Student: How does an antibody grip a surface where aromatic side chains sit beside acidic loops? The target is a YopX domain-containing protein from Bacteroidota.

Target: MKYFKRHWDENRGDQYEIWGKSVWFFETGNNGEVLRQIEVYENGKILKYDNQNLEDEFGGLSDQNLDLSEFENYSIDKDEFENKWK

Starting Fv: VH: EVQLQESGPGLVKPSQSLSLTCTVTGYSIEDERTWNWLRQLPGNKLEWMGYIFGFVSTNYNPSLKRRISITRDTSKNQFFLQLNSVTTEDTATYYCARVDEKTEPGLGYWGQGTSVTVSS VL: DIQMTQTTSSLSASLGDRVTISCRASQDVSNYLNWYQQKPDGTVKLLIYYASNLYSGVPSRFSGSGSGTDYSLTISNLDQDDIATYFCQQYGSFPYTFGGGTKLEIK

Predicted complex (target, then binder):
């Protein structure tokens, strides 16, 4: 399992624009398959997706692999991810 | 100058998958918020299909959610539509589109459209 | 889903005229409403966003108005370039939905 944390420096670009910018957390397999996903917005909104909670009205769990070469500098440990997931 | 161009097969058989590519030039797809697919069904019926945003997040029209997949390849500056298990009711002109930063979520940039017929 | 209704499907007018195209939502969309122009060749352009804001590069003879469930696009001083189909689109509630379109012809 691999774990990542990365800032998204733009607003969403949809009707939830006022949530602000966000920080994204990923749990992936070794090939970049996204297993869990957390989105943390400036206004305090937190979205969490996994295999049991694939989607809601705001979005969903990625159905595409992360490009691990673009994420290699954004690795975190499992404990940091789990603390945010709790 | 930002340009979007749809490409893919114009004819697809029922029960197969429809796959389209949107090629983006003049702008990086990593730097924009939502990258959308839409279609125009017979009778001028425009339907928003979904978008990809953030790194790999998607939001789909619930009417399509079990059949649709939107993905991207940042190295090619392209994003893709896959629609599974198509029927003749999926015959339409398909568009890719991007939001304009000043009008969010207004779609300020559209591709030219590509016609897809689903027929035996 | 919010239903968007453009009761007039086709409209015929003369050069220089002023026309108003109506759009009604099945529930309050709180000005989260855009207008698009689709030319006969299929090209689509954004005209108006947030019910009344003119998009960059759009002539000032286009204007949007309305609130709640009832919205209008007004085109003044009709020009040959205005031959198109006009669509309203709401983004007040997910999923985004479009009206059925109003085709404008110049006679």
């Amino acid at each position: 399992m691999k774990y990542f944390k990365r800032h998204w420096d733009e607003n969403r670009g949809d009707q939830y624009e006022i949530w602000g910018k966000s920080v994204w957390f990923f749990e992936t397999g070794n090939n970049g398959e996204v297993l869990r996903q957390i989105e943390v917005y400036e206004n305090g909104k937190i979205l969490k997706y996994d295999n049991q909670n694939l989607e809601d009205e705001f979005g969903g769990l990625s159905d595409q692999n992360l490009d691990l070469s673009e994420f290699e500098n954004y690795s975190i440990d499992k404990d940091e991810f789990e603390n945010k997931w709790k | 100058e930002v340009q979007l161009q749809e490409s893919g097969p114009g004819l697809v058989k029922p029960s197969q998958s429809l796959s389209l590519t949107c090629t983006v030039t003049g702008y990086s797809i990593e730097d924009e918020r939502t990258w959308n697919w839409l279609r125009q069904l017979p009778g001028n019926k425009l339907e928003w299909m979904g978008y990809i945003f953030g790194f790999v997040s998607t939001n789909y029209n619930p009417s399509l959610k079990r059949r649709i997949s939107i993905t991207r390849d940042t190295s090619k500056n392209q994003f893709f539509l896959q629609l599974n298990s198509v029927t003749t009711e999926d015959t339409a002109t398909y568009y890719c589109a991007r939001v304009d930063e000043k009008t969010e979520p207004g779609l300020g940039y559209w591709g030219q459209g590509t016609s897809v017929t689903v027929s035996s | 889903d919010i239903q968007m209704t453009q009761t007039t499907s086709s409209l015929s007018a003369s050069l220089g005229d002023r026309v108003t195209i109506s759009c009604r939502a099945s529930q309050d969309v709180s000005n989260y409403l855009n207008w698009y122009q689709q030319k006969p060749d299929g090209t689509v352009k954004l005209l108006i966003y947030y019910a009344s804001n003119l998009y960059s590069g759009v002539p000032s003879r286009f204007s949007g108005s309305g609130s709640g469930t009832d919205y209008s696009l007004t085109i003044s001083n009709l020009d040959q370039d205005d031959i198109a189909t006009y669509f309203c689109q709401q983004y007040g509630s997910f999923p985004y939905t479009f009206g059925g379109g109003t085709k404008l012809e110049i006679k």

Tutor: Initially, heavy Phe55 in CDR-H2 lies among target Trp8, Trp24, Phe26 and Phe71, while CDR-H1 and CDR-H3 meet the target loop around Gly13. Numbering runs sequentially along each chain. Every structure and binding outcome here is computed, not measured.

Student: Does heavy Pro105→Val + light Tyr96→Phe reduce binding?

Tutor: Yes, it is predicted to. The proline rests against target Asp14, and the tyrosine grazes Asp14 and Gln15. The mutant has no reliable pose to explain the loss.

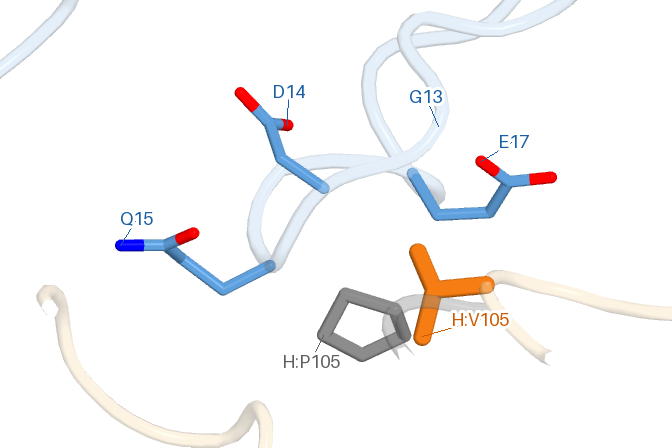
Heavy Pro105→Val near target Gly13, Asp14, Gln15 and Glu17, with the old side chain gray, the new orange and the target blue. The close-ups each come from a single predicted structure, whose polar contacts are dashed; only those that persist from model to model count as bonds in the text.

Student: True or false: heavy Tyr51→Met + heavy Gly54→Asn would outperform the start.

Tutor: False, it is expected to underperform. Methionine cannot reproduce tyrosine's hydrogen bond to target Asp14, which may matter, though the mutant's placement is uncertain.

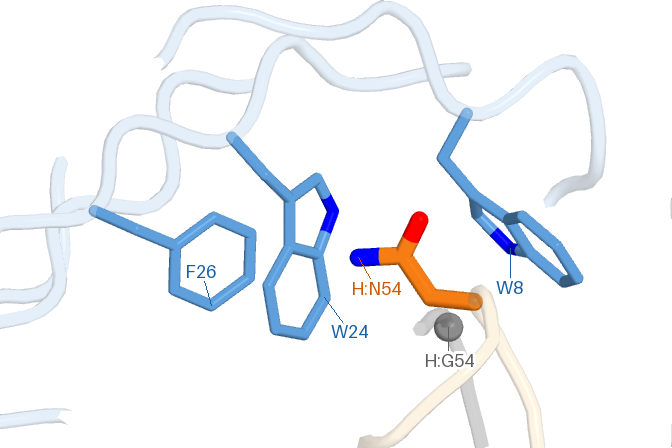
Heavy Gly54→Asn near target Trp8, Trp24 and Phe26.

Student: Which direction does affinity move with heavy Glu32→Gly?

Tutor: Sharply upward in the prediction, making this our template, the design we build on. The CDR-H1 glutamate sits near target Glu10, so glycine probably relieves repulsion while making little contact itself.

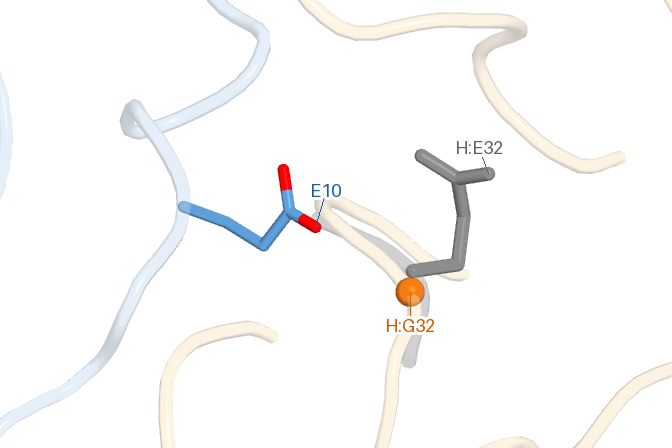
Heavy Glu32→Gly beside target Glu10.

Student: Does heavy Gly32→Gln + heavy Gly54→Tyr reduce binding?

Tutor: Yes, predicted binding falls steeply. Both glycines skim target Trp8, so larger residues may not fit, but no dependable pose confirms that.

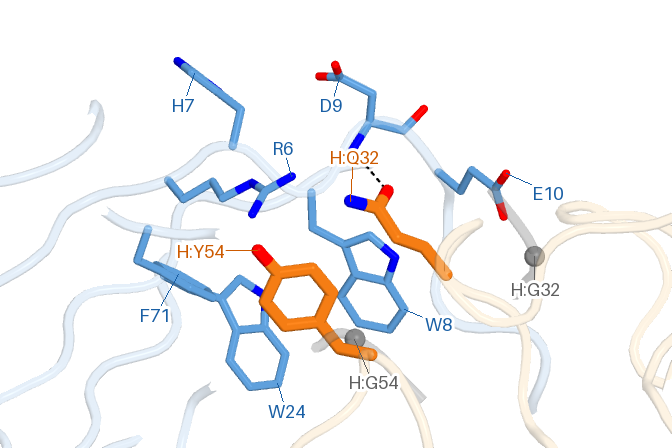
Heavy Gly32→Gln + heavy Gly54→Tyr near target Trp8, Glu10 and Trp24.

Student: True or false: heavy Gly54→Val + light Tyr91→Gln would beat the template.

Tutor: False, modelled binding weakens. Valine adds packing against target Trp8 and Trp24, while glutamine gives up most of tyrosine's contact with target Gln15. Either replacement could be responsible.

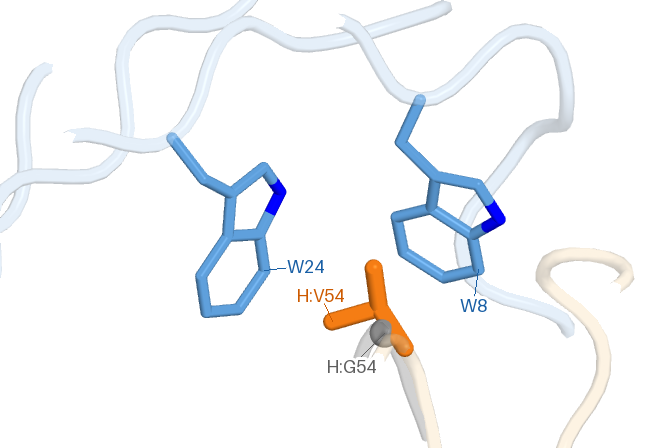
Heavy Gly54→Val beside target Trp8 and Trp24.

Student: Where does affinity go with heavy Gly54→Val + heavy Phe55→Tyr?

Tutor: Far downward, as computed. Tyrosine hydrogen-bonds to target Arg6 and the His7 backbone but leaves Trp24, which valine now contacts. Heavy Ser57 also loses its bond to target Gln37, suggesting a disturbed CDR-H2 fit.

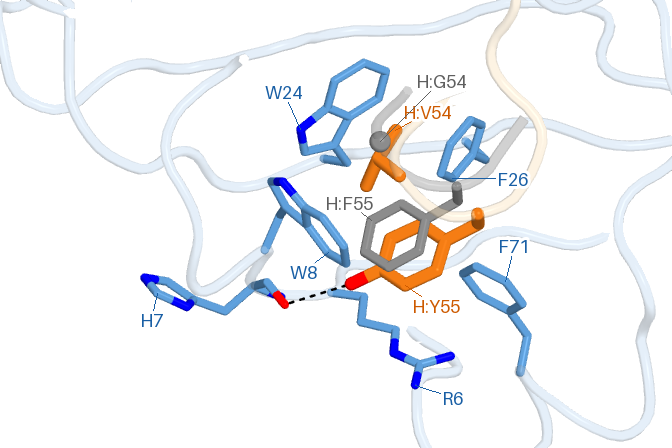
Heavy Gly54→Val + heavy Phe55→Tyr among target Arg6, His7, Trp8 and Trp24.

Student: Does heavy Ile52→Asn + heavy Pro105→Trp reduce binding?

Tutor: Yes, the predicted drop is large. Proline touches target Gly13 in this template, and tryptophan extends to Asp14, Gln15 and Glu17, but light Tyr91 loses its packing on target Gln15. Asparagine drops a faint contact with target Gln64. The contacts leave so large a drop unexplained.

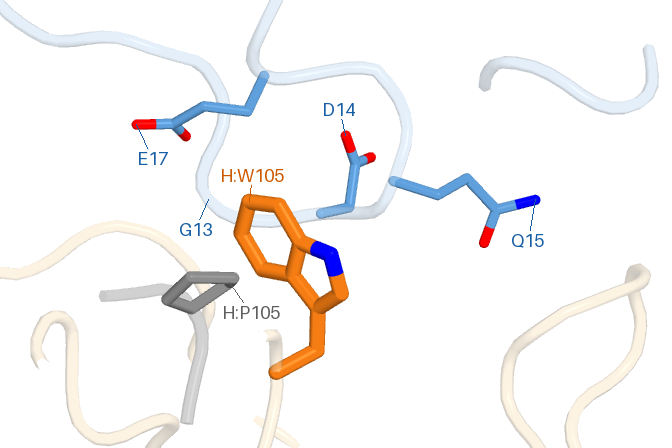
Heavy Pro105→Trp near target Gly13, Asp14, Gln15 and Glu17.

Student: True or false: light Tyr32→Trp + light Gly92→Asp would outperform the template.

Tutor: False, it is predicted to fall far short. Both positions only brush target Gln15, before and after, so contacts explain little. Adding an acid near an acidic target may contribute.

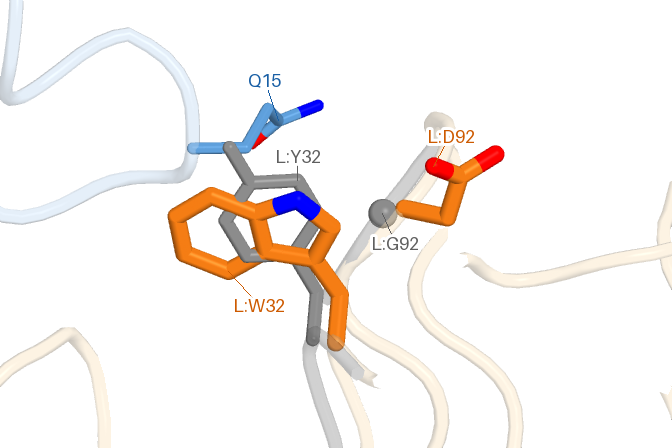
Light Tyr32→Trp + light Gly92→Asp near target Gln15.

Student: Which way does affinity move with heavy Tyr60→Lys + heavy Glu104→Pro?

Tutor: Upward in the model, and this becomes the template. Lysine turns a glancing contact with target Asp63 into a salt bridge. Proline settles against target Gly13 and Glu17, where glutamate has no steady partner. Both make the binder less negative, plausibly suiting this site, but their shares are unknown.

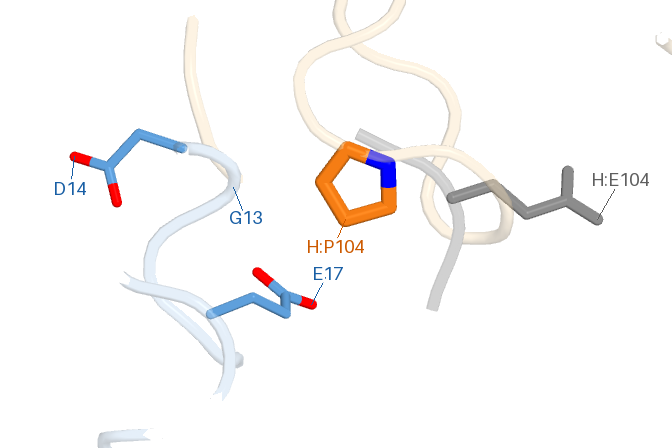
Heavy Glu104→Pro near target Gly13, Asp14 and Glu17.

Student: Does heavy Thr34→Tyr + heavy Pro105→Lys reduce binding?

Tutor: Yes, greatly, by prediction. Tyrosine adds target Arg12 to threonine's Gly13 contact, and lysine trades packing on target Asp14 for a salt bridge with Glu17. However, heavy Arg33 loses its own bridge to that glutamate and some packing, so the newcomers may displace a better arrangement.

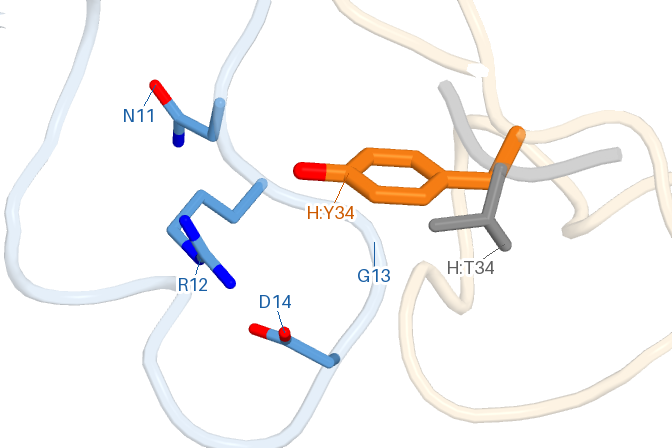
Heavy Thr34→Tyr near target Asn11, Arg12, Gly13 and Asp14.

Student: True or false: heavy Asp31→Glu would beat the template.

Tutor: False, the two are predicted to roughly tie, so the template stays. Either acid merely grazes target Glu10, and the charge is unchanged.

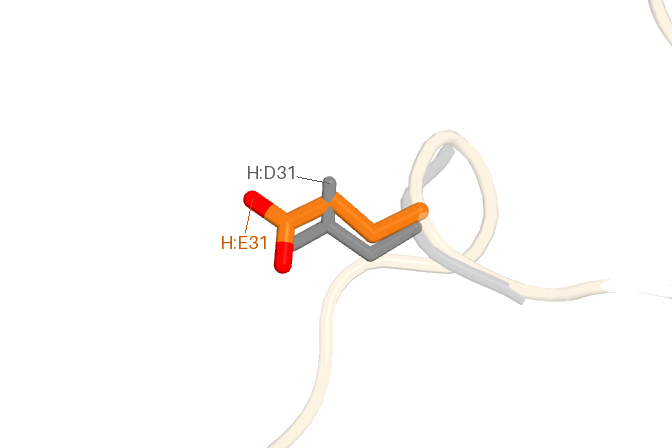
Heavy Asp31→Glu, with no target residue close enough to draw.

Student: Which direction does affinity take with heavy Phe55→Val + heavy Pro104→Ile?

Tutor: Downward, as modelled. Valine loses target His7 and presumably fills the aromatic patch less fully than a ring. Isoleucine keeps proline's contacts and adds target Asp14, but its own effect is unresolved.

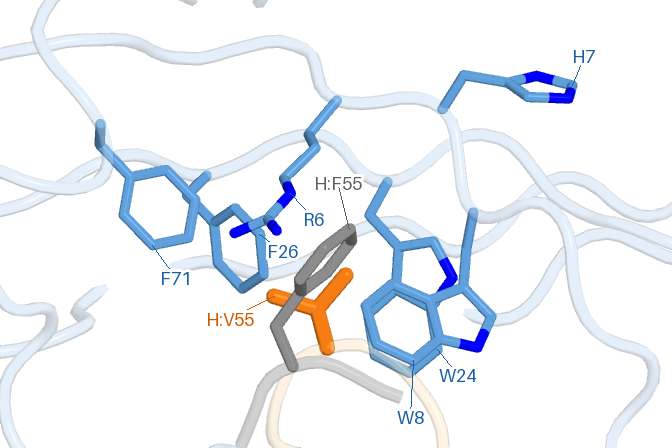
Heavy Phe55→Val among target His7, Trp8, Trp24, Phe26 and Phe71.

Student: Does light Phe94→Leu reduce binding?

Tutor: No, predicted binding holds, and the template is unchanged. In CDR-L3, leucine keeps the contact with target Gln15 and loses Tyr16, suggesting the latter contributes little.

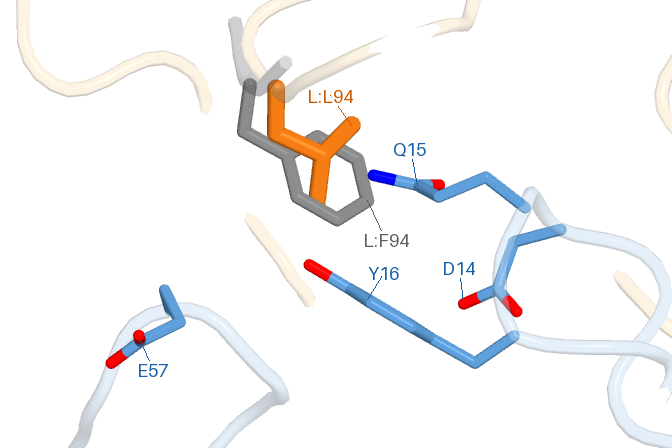
Light Phe94→Leu near target Gln15 and Tyr16.

Student: True or false: heavy Pro104→Lys + light Ser93→Thr would outperform the template.

Tutor: False, a near tie is expected, and neither is kept. Lysine gives up proline's packing on target Gly13 and Glu17, while threonine, like serine, hardly reaches target Gln15. That packing may therefore be dispensable.

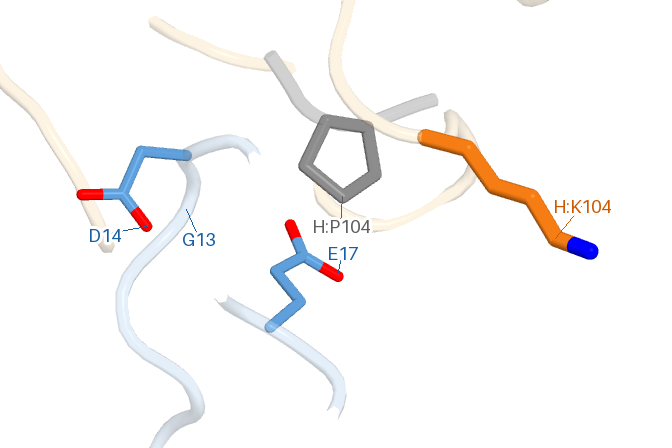
Heavy Pro104→Lys near target Gly13, Asp14 and Glu17.

Student: Where does affinity move with heavy Phe55→Glu?

Tutor: Steeply downward in the prediction. Glutamate gains a salt bridge with target Arg6, but loses His7 and Trp8 and approaches target Glu70. One bridge apparently cannot pay for removing the ring and placing a charge among aromatics, near another acid.

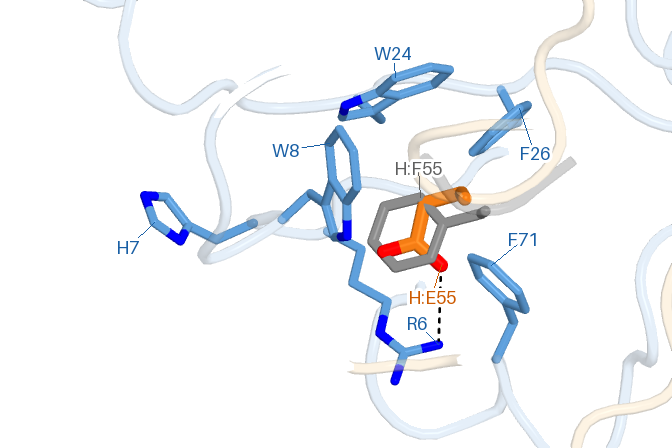
Heavy Phe55→Glu among target Arg6, Trp8, Trp24, Phe26 and Phe71.

Student: Does heavy Gly54→Trp reduce binding?

Tutor: Yes, computed binding drops sharply. Where glycine only skims the surface, tryptophan presses against target Arg6, His7, Trp8 and Trp24, and heavy Phe55 loses the last three. The added bulk seems to crowd out its neighbour.

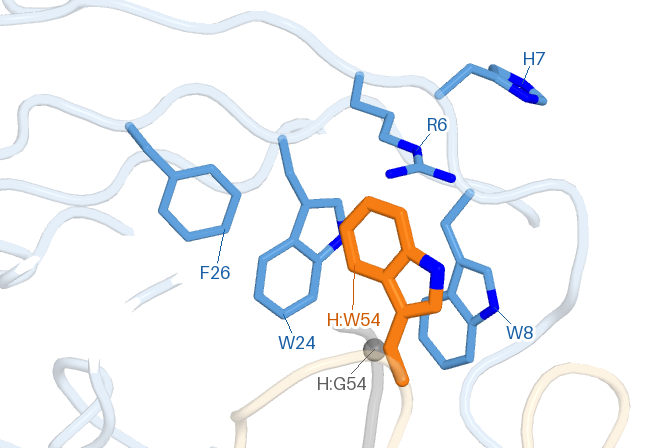
Heavy Gly54→Trp near target Arg6, His7, Trp8 and Trp24.

Student: True or false: heavy Val56→Gly + light Gly92→Tyr would beat the template.

Tutor: True, it is predicted to bind better and becomes the template. Glycine gives up valine's packing against target Phe26, Ser62, Gln64 and Leu66, and makes a backbone hydrogen bond to Ser62. Light position 92 still only grazes target Gln15. CDR-H2 may sit more comfortably, but neither replacement is tested alone.

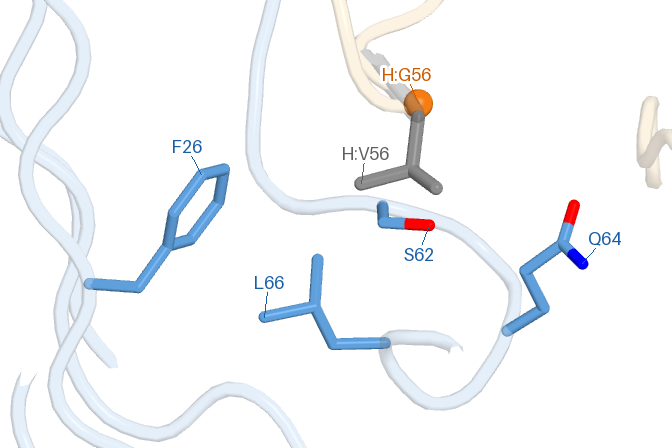
Heavy Val56→Gly near target Phe26, Ser62, Gln64 and Leu66.

Student: Which way does affinity go with heavy Phe55→Pro + light Tyr91→Leu?

Tutor: Downward, by prediction. Proline retains target Trp8, Trp24, Phe26 and Phe71 but loses Arg6 and His7. Leucine, like tyrosine here, scarcely meets target Gln15. Losing phenylalanine's reach is a plausible cause, though not an isolated one.

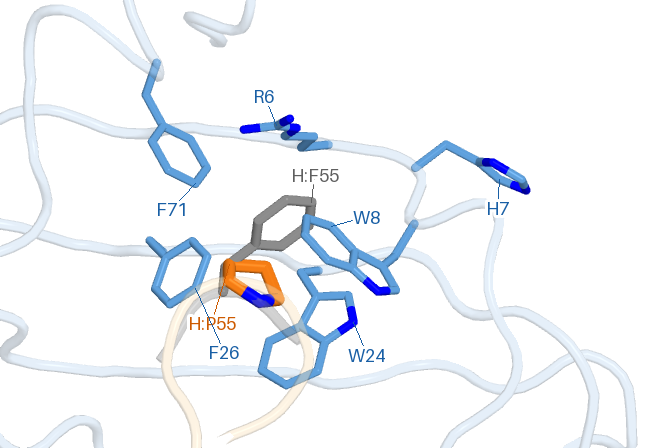
Heavy Phe55→Pro among target Arg6, His7, Trp8 and Trp24.

Student: Which design comes out best overall?

Tutor: The one carrying heavy Glu32→Gly + heavy Val56→Gly + heavy Tyr60→Lys + heavy Glu104→Pro + light Gly92→Tyr. It is predicted to bind far better than the start, with a confidently modelled interface.

Final Fv: VH: EVQLQESGPGLVKPSQSLSLTCTVTGYSIEDGRTWNWLRQLPGNKLEWMGYIFGFGSTNKNPSLKRRISITRDTSKNQFFLQLNSVTTEDTATYYCARVDEKTPPGLGYWGQGTSVTVSS VL: DIQMTQTTSSLSASLGDRVTISCRASQDVSNYLNWYQQKPDGTVKLLIYYASNLYSGVPSRFSGSGSGTDYSLTISNLDQDDIATYFCQQYYSFPYTFGGGTKLEIK

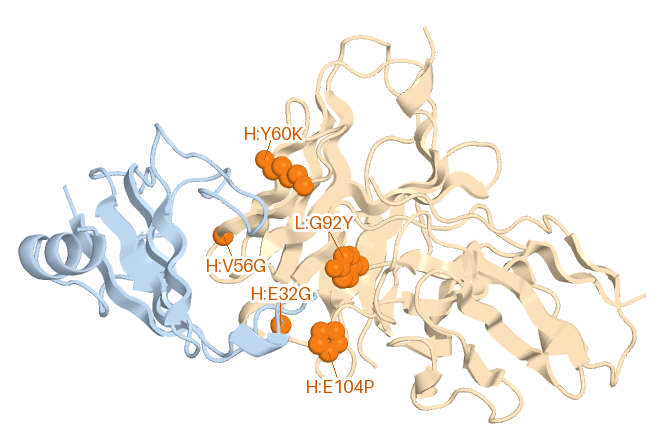
The final complex, target pale blue and binder pale orange, with side chains that differ from the start as orange spheres.

Student: So what does this target want from a binder?

Tutor: The predictions favor phenylalanine at heavy 55 against the target's aromatic patch, with glycine at heavy 54 leaving it room. Every mutant changing either fares worse. They also favor glycine over an acid at heavy 32, near target Glu10.

Supported only as pairs are heavy Lys60, bridging to target Asp63, with heavy Pro104, where lysine also seems tolerated, and heavy Gly56 with light Tyr92. The modelled interface also rests on heavy Arg33 pairing with target Glu10 and Glu17, and on heavy Tyr51 and Pro105 against target Asp14.

The predictions argue against bulk at heavy 54, an acid in the aromatic patch, and new contacts that come at the expense of those made by heavy Phe55 or Arg33.